The target is a TNase-like domain-containing protein from Gammaproteobacteria.

Target sequence: MFKTHPLNTLFLSLIVSTKACFGEESLPVFARVVSVYDGDTFRVDIESWPRFLGKDLPIRVKGVDTPEMKGKCLLERKKAREAKEYTTYFLKSSKTVTLSNLERGKFFRVLADVEVAGRNLSRELIERELGVPY

Starting minibinder: NLIKELKKYLDEIRREVEKGTVTLKKMAELISMFEAMEQITKDEKYRKLLKEAKEFVREAYERRAQ

The two are predicted to dock like this:
């Protein structure tokens, strides 16, 4: 056990601080779309990851909630199809999509910010009234 | 066995980093990837292995970036 010298205390504090700061930020991940389930949910392959982790990964778009495909009323189901069609169009406008700020979601989904060519999918859906801020 | 595959993959990474054949840019990418994997896995054994690998690469990165 170290004596309580000022240098030892500062050293321990610095180690804790640097560990907490470094590695908090993740780089964007490039992914290829495998399938689109609805306006805010799709699946991807992340080829830069080992296959047992990055294949057929379910993505949930952060910041937006689109209507459910199996909604109770006709209007909700119609809006859900429109949202799915737009998301499909958006995601397929490029060979790869950019995922960032990955988080674990409910039902084994991965939450992510989704961009193509500098455009954010959540924002595009909300601006087109195909989803609401979530 | 999925945990066995992860251990094998991480052991390969550790060996390459120890040999000094991994660039600083690649080490930063590995740290980011391990951070993302750690955040999205719910299996505590996977998370522990990923955290340990991340810290190993981070320490190696910091030594070489001096």
């Amino acid at each position: 056990m170290f004596k309580t010298h000022p240098l030892n205390t500062l050293f321990l504090s610095l180690i804790v601080s640097t560990k907490a700061c470094f590695g908090e930020e993740s780089l964007p991940v490039f992914a290829r779309v495998v399938s689109v389930y609805d306006g805010d949910t799709f699946r991807v392959d992340i080829e830069s990851w080992p296959r047992f982790l990055g294949k057929d990964l379910p993505i949930r778009v952060k910041g937006v909630d689109t209507p459910e495909m199996k909604g109770k009323c006709l209007l909700e189901r119609k809006k859900a199809r429109e949202a799915k069609e737009y998301t499909t169009y958006f995601l397929k406008s490029s060979k790869t999509v950019t995922l960032s700020n990955l988080e674990r979601g409910k039902f084994f989904r991965v939450l992510a910010d989704v961009e193509v060519a500098g455009r954010n999918l959540s924002r595009e859906l909300i601006e087109r009234e195909l989803g609401v801020p979530y | 066995n999925l945990i066995k595959e992860l251990k094998k993959y991480l052991d390969e990474i550790r060996r390459e980093v120890e040999k000094g054949t991994v660039t600083l840019k690649k080490m930063a990418e590995l740290i980011s990837m391990f951070e993302a994997m750690e955040q999205i896995t719910k299996d505590e054994k996977y998370r522990k292995l990923l955290k340990e690998a991340k810290e190993f690469v981070r320490e190696a990165y910091e030594r070489r970036a001096q």

All structures and binding outcomes described here are computed predictions, not measurements.

## Step 1: K42R

The binder's K42 sits in a loop and rests against target R104 and F108. With K42R, affinity will probably stay put.

The arginine keeps the F108 contact but loses the one with R104. Trading one long, positive side chain for another seems to offer little here, and the starting design remains the parent sequence.

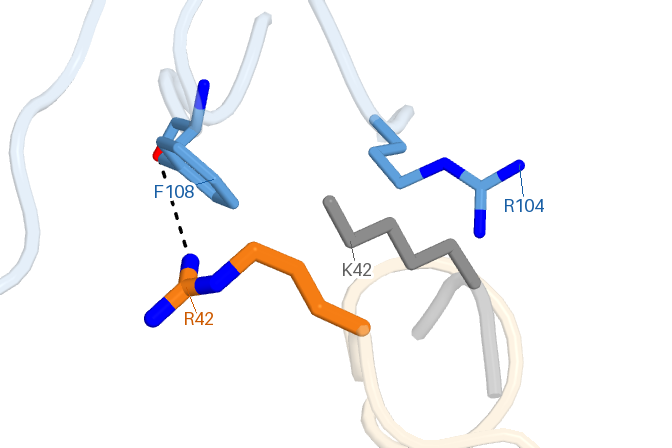
Binder K42R beside target R104 and F108, with the old side chain gray, the new one orange and target residues blue. In every panel, a dashed line is a polar contact in that particular model; only those that persist from model to model count as bonds in the text.

## Step 2: M37I

M37, in the binder's second helix, touches target W49 and L53. Here is the prediction for M37I: binding is up.

Isoleucine meets the same two residues, so new partners don't explain the gain. Its stiffer side chain, branched close to the backbone, may fit this hydrophobic patch better than flexible methionine. The replacement is carried forward.

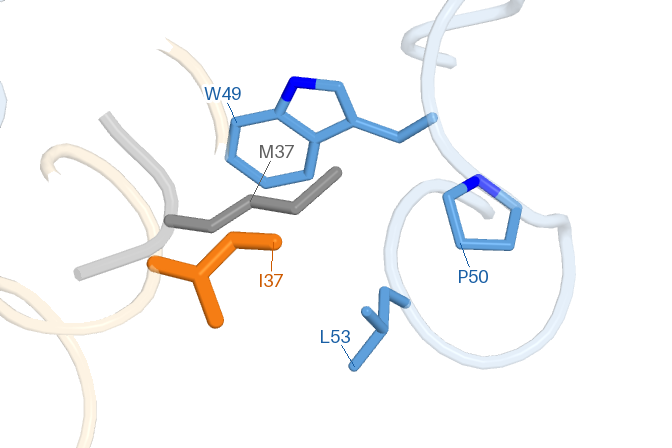
Binder M37I with target W49, P50 and L53.

## Step 3: E5D + E35K + E55Q

Binder E5, in the first helix, lies against target F52. E35, in the second, grazes target G23 and S26, while E55, in the third, has no lasting contact. Calculations indicate that these replacements favor complex formation.

D5 stays on F52, K35 hydrogen-bonds to the backbone of target E24, and Q55 remains unengaged. Binder Y46 also picks up target L53. A positive charge plausibly suits the target's acidic E24 and E25, though its share of the gain can't be separated out. All three are kept.

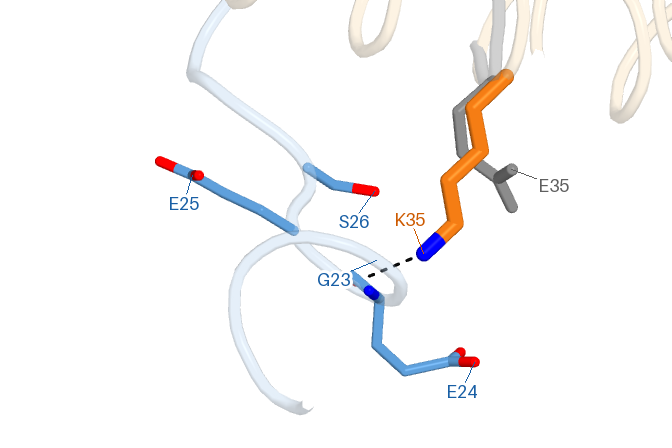
Binder E35K alongside target G23, E24, E25 and S26.

## Step 4: S32Y + M33I + I37M

In the binder's second helix, S32 touches target L27 and hydrogen-bonds to its backbone. M33 meets target W49 and P50, and I37 meets W49 and L53. The prediction places this trio far below the parent sequence.

No reliable bound structure emerges. Tyrosine may be too bulky for serine's spot, and I37M undoes an earlier gain, but the blame can't be divided. The set is dropped.

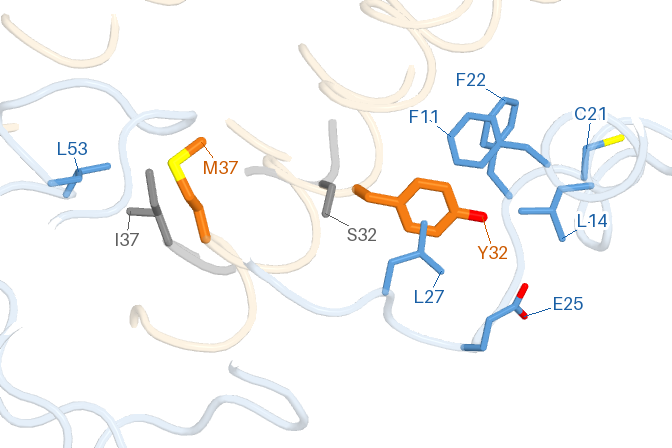
Binder S32Y and I37M, with target residues including F22, L27 and L53.

## Step 5: D5Y + A28I + M33F

Binder D5 contacts target F52. In the second helix, A28 sits against target F22, and M33 against W49 and P50. The predicted effect on binding is unfavorable.

Y5 holds F52 and F33 adds target L53, but I28 leaves F22 and only brushes L27. Elsewhere, binder R58 gains F22 and binder Y46 loses L53. The larger side chains may shift how the helices sit on the target. None is retained.

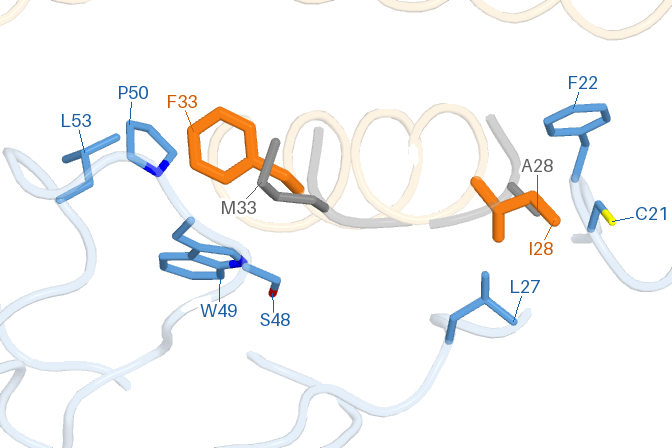
Binder M33F and A28I near target F22, L27, W49, P50 and L53.

## Step 6: E29Q + I40T + K42M

Binder E29 skims target L27. I40, at the end of the same helix, nestles among target W49, L102, E103 and V110, and K42 lies against the similarly charged target R104. With these replacements, affinity is expected to decrease.

Q29 still skims L27, and M42 touches R104 and F108 without the charge conflict. T40, however, keeps only L102 and V110. A polar hydroxyl in this mostly hydrophobic pocket could outweigh any relief in the loop. The parent sequence stands.

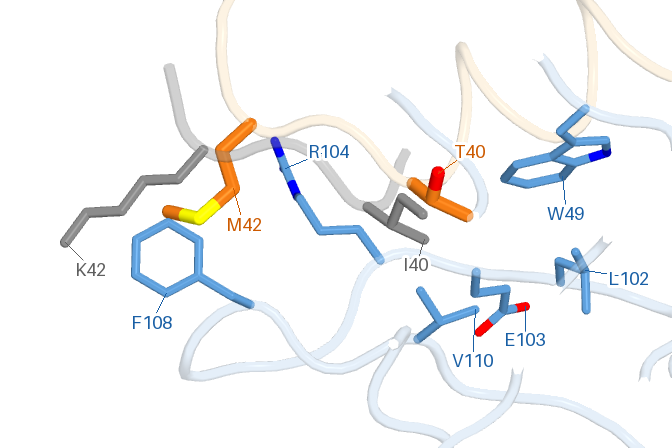
Binder I40T and K42M with target W49, L102, R104, F108 and V110.

## Step 7: K35V + E62V

Binder K35 hydrogen-bonds to the backbone of target E24, while E62, in the third helix, has no regular partner. The computed call for the pair: binding is about flat.

V35 rests along target E24, E25 and S26. Binder K54 forms a salt bridge with E24, but binder E38 brings a like charge close to it, and binder Y46 loses target L53. These gains and losses may cancel. Neither replacement is kept.

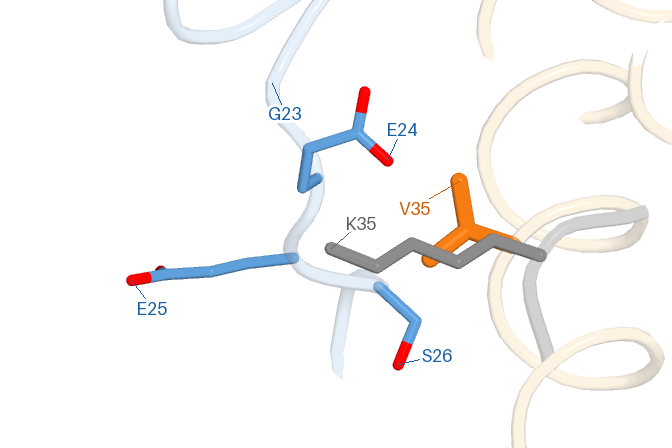
Binder K35V next to target G23, E24, E25 and S26.

## Step 8: I37M

Binder I37, which contacts target W49 and L53, returns to methionine, this time alone. Calculations indicate that this disfavors complex formation.

M37 reaches target P50 as well as W49 and L53, while binder M33 loses P50 and binder Y46 loses L53. The longer chain may be unsettling its neighbors, so touching more of the target is not necessarily a benefit. Isoleucine stays.

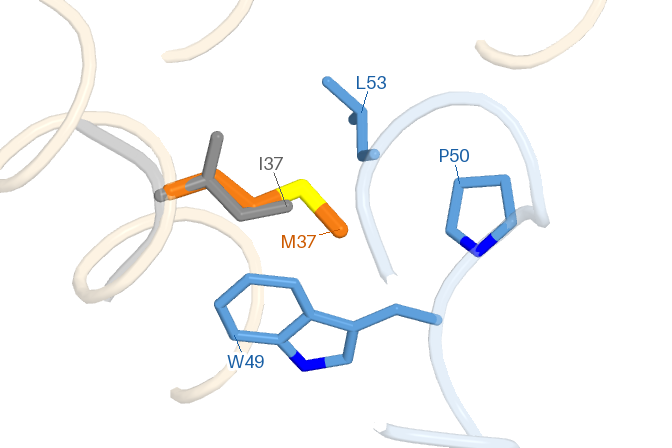
Binder I37M with target W49, P50 and L53.

## Step 9: L6M + Y9V + I40L

In the binder's first helix, L6 and Y9 both touch target F52, and Y9 also meets P50. I40 occupies the pocket of target W49, L102, E103 and V110. Modelling puts this combination well below the parent sequence, a large loss.

The binder can't be placed with confidence. Valine probably lacks tyrosine's reach, and leucine's different branching may suit the pocket poorly, but neither idea is tested alone. All three are discarded.

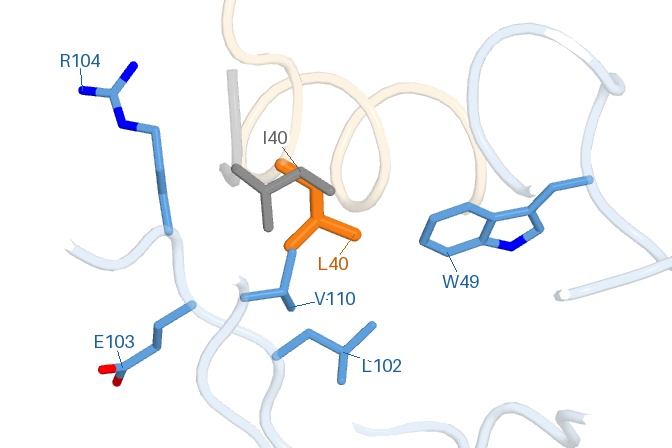
Binder I40L among target W49, L102, E103, R104 and V110.

## Step 10: A36N + Q39K

In the binder's second helix, A36 touches target W49, and Q39 makes only glancing contact with target L102, E103 and R104. The predicted effect of the pair is favorable.

Both new side chains hydrogen-bond to target S26, and N36 lies against W49 and L102. Binder K35 adds a bond to the backbone of target G23, while binder L2 lets go of target F52. Polar anchoring around S26 is a likely source of the gain. Both join the parent sequence.

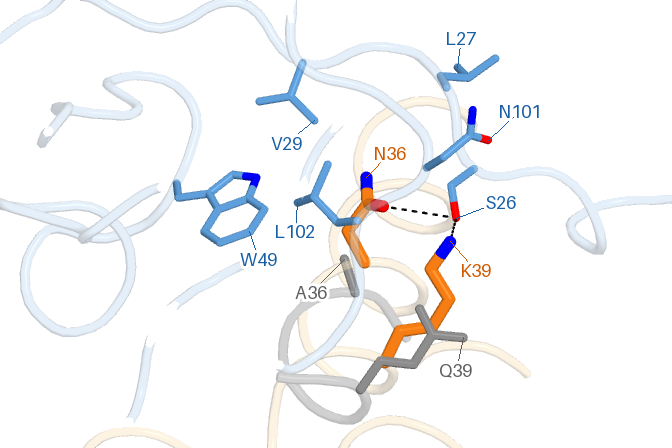
Binder A36N and Q39K near target S26, L27, W49 and L102.

## Step 11: S32N + I40V + Y46M

Binder S32 bonds to the backbone of target L27. I40 fills its pocket and makes a backbone hydrogen bond to target R104, and Y46, in the third helix, touches target L53. After these replacements, affinity is predicted to increase.

N32 preserves the L27 bond, V40 keeps the same pocket neighbors, and M46 only brushes L53. Binder N36 leaves W49 and bonds to the L27 backbone, while binder K35 trades the backbone of target E24 for those of A20 and E25. The second helix may be settling into better hydrogen bonding. The whole set is carried forward.

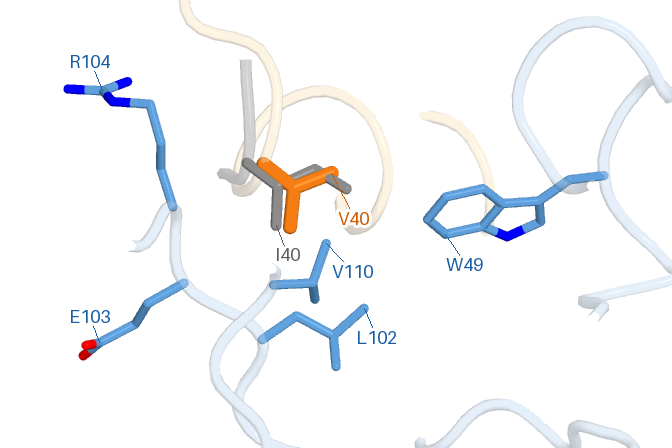
Binder I40V among target W49, L102, E103, R104 and V110.

## Step 12: M33R

Binder M33 lies across target W49 and P50. The prediction for M33R: binding is sharply down.

There is no trustworthy model of the complex to inspect. In this sequence, placing a charge against a nonpolar surface may cost more than it returns. The parent sequence is unchanged.

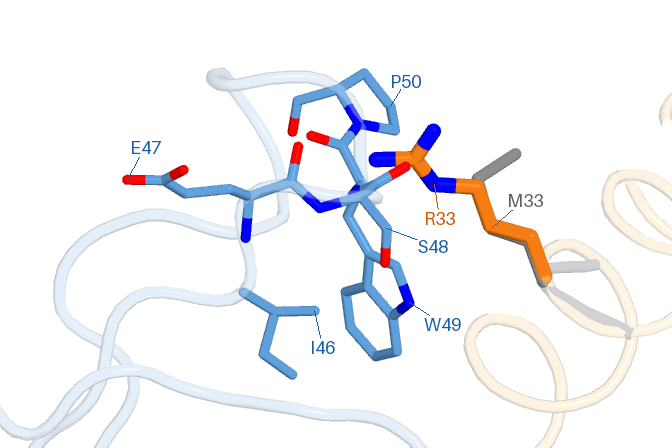
Binder M33R laid onto the parent's pose, near target S48, W49 and P50.

## Step 13: D5M + M33R + K42Y + R58E

Binder D5 touches target F52, M33 touches W49 and P50, and K42 touches R104. R58, in the third helix, rests on target F22 and bonds to the backbones of C21 and F22. Calculations indicate that the four replacements together favor complex formation.

M5 gives F52 a nonpolar partner. R33 lies along target S48 and W49 and hydrogen-bonds to the S48 backbone. Y42 spans target R104 and F108 and bonds to the G105 backbone, while E58 disengages.

The arginine that fares so badly alone is thus accommodated, perhaps because better contacts elsewhere hold it in place, or because the loss of two other positive residues offsets its charge. All four are kept.

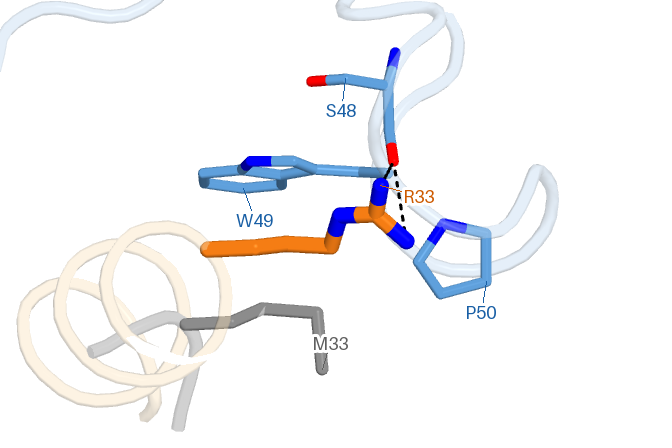
Binder M33R with target S48, W49 and P50.

## Step 14: N36E + I37Y + V40M + Y42W

Binder N36 hydrogen-bonds to target S26 and L27. I37 and V40 cover the hydrophobic surface around target W49, and Y42 engages target R104, G105 and F108. This variant is predicted to fall far below the parent sequence.

No dependable binding geometry is found. Enlarging four closely spaced residues may overcrowd the interface, and glutamate lacks asparagine's hydrogen-bond donor. The set is dropped.

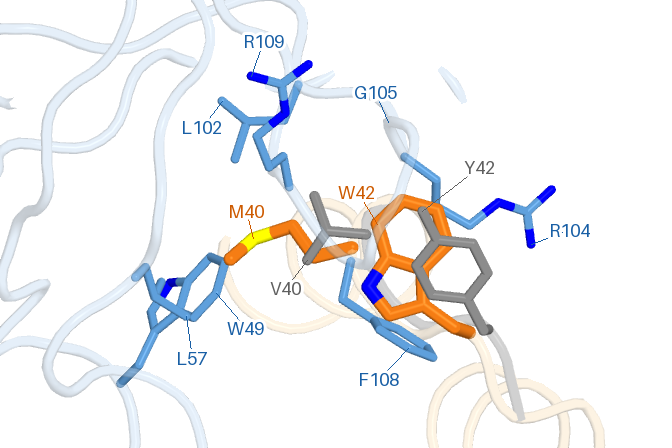
Binder Y42W and V40M laid onto the parent's pose, near target W49, L102, R104 and F108.

## Step 15: I37L

Binder I37 sits against target W49 and L53, and leucine is its isomer. The computed verdict on I37L is strongly unfavorable.

L37 touches the same residues. Nearby contacts shift, with binder N36 trading target V29 for W49, but they don't explain so large a loss. Taken with the methionine results, this suggests the site prefers isoleucine's particular shape. I37 stays.

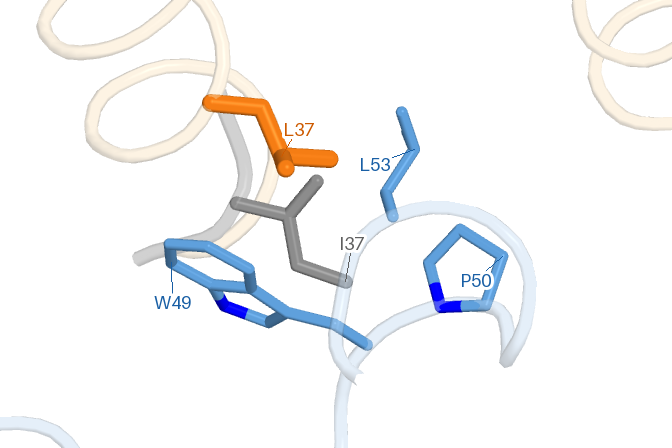
Binder I37L with target W49, P50 and L53.

## Step 16: M5F + N32L + Y42E

Binder M5 touches target F52, N32 bonds to the backbone of target L27, and Y42 lies across target R104 and F108. With these replacements, affinity is expected to drop steeply.

The bound arrangement is too uncertain to read. Leucine's side chain cannot make the L27 hydrogen bond, and glutamate gives up the ring next to F108. Either could contribute, and none of the three is kept.

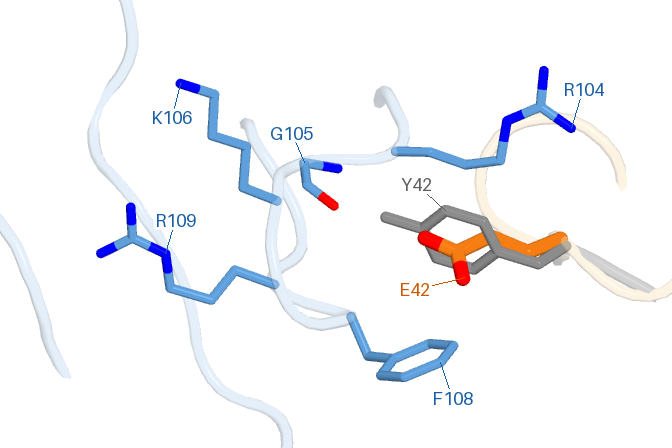
Binder Y42E laid onto the parent's pose, near target R104, G105 and F108.

## Step 17: L6I + E58R + E62M

Binder L6 contacts target F52, while E58 and E62 have no consistent partners. The call for this trio: predicted binding is down.

I6 still meets F52, R58 touches target C21 and bonds to its backbone, and M62 reaches target F22. These added contacts don't account for the loss. A poorer fit at position 6 or the more positive overall charge might. The parent sequence stands.

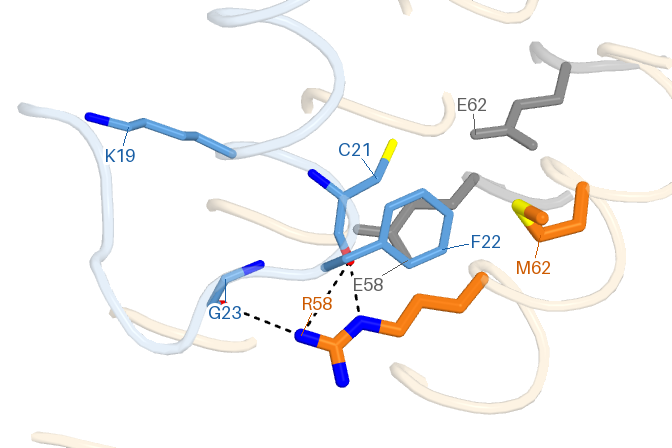
Binder E58R and E62M beside target K19, C21, F22 and G23.

## Step 18: L6Y

Binder L6, resting on target F52, becomes tyrosine. Calculations indicate that this disfavors complex formation.

Y6 reaches target L53 as well as F52, and binder L2 regains F52, so the contacts alone offer no explanation. The larger ring and its hydroxyl may fit this nonpolar spot less comfortably. Leucine is retained.

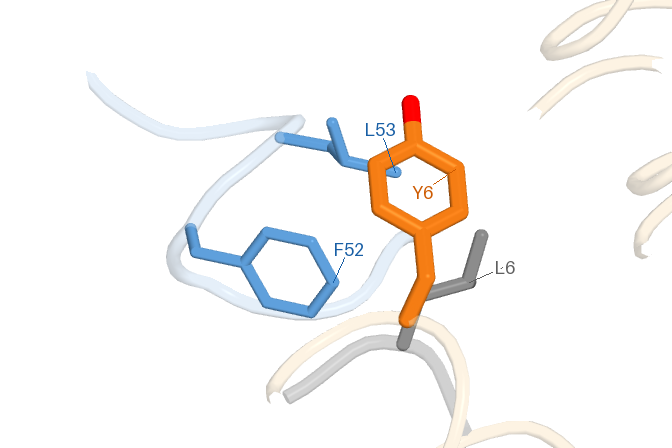
Binder L6Y with target F52 and L53.

## The resulting design

The best design is the one from step 13, predicted to bind far better than the start. It carries E5M + S32N + M33R + E35K + A36N + M37I + Q39K + I40V + K42Y + Y46M + E55Q + R58E.

Final sequence: NLIKMLKKYLDEIRREVEKGTVTLKKMAELINRFKNIEKVTYDEKMRKLLKEAKQFVEEAYERRAQ

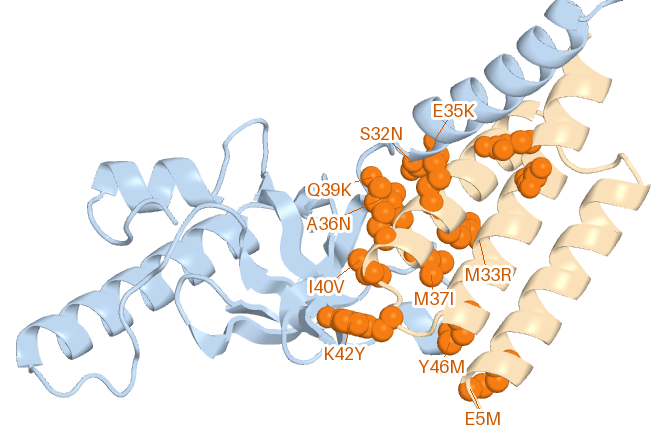
The whole final complex, with the target pale blue, the binder pale orange and side chains that differ from the start as orange spheres.

## What this target wants

The predictions favor a compact hydrophobic center on the binder's second helix. The clearest preference is isoleucine at 37, against target W49 and L53, where it beats both methionine and leucine in single replacements. Position 40 appears to suit valine or isoleucine, which fit among target W49, L102 and V110.

Beside that center, the favored designs offer hydrogen bonds to the target's E25 to L27 loop, using asparagines at 32 and 36 and lysines at 35 and 39, though 35 also seems to tolerate valine. On one flank, binder M5, L6 and Y9 gather around target F52. On the other, binder Y42 covers target R104 and F108. Most of these preferences come from grouped replacements, so they are less certain individually.

The predictions argue against tyrosine at 6, and against combinations that enlarge the central residues or put a bulky side chain at 32. Arginine at 33 calls for care, since it is strongly disfavored alone and appears in a better design only alongside M5, Y42 and E58. Extra contacts are a poor guide by themselves, and side-chain shape and context seem to matter more.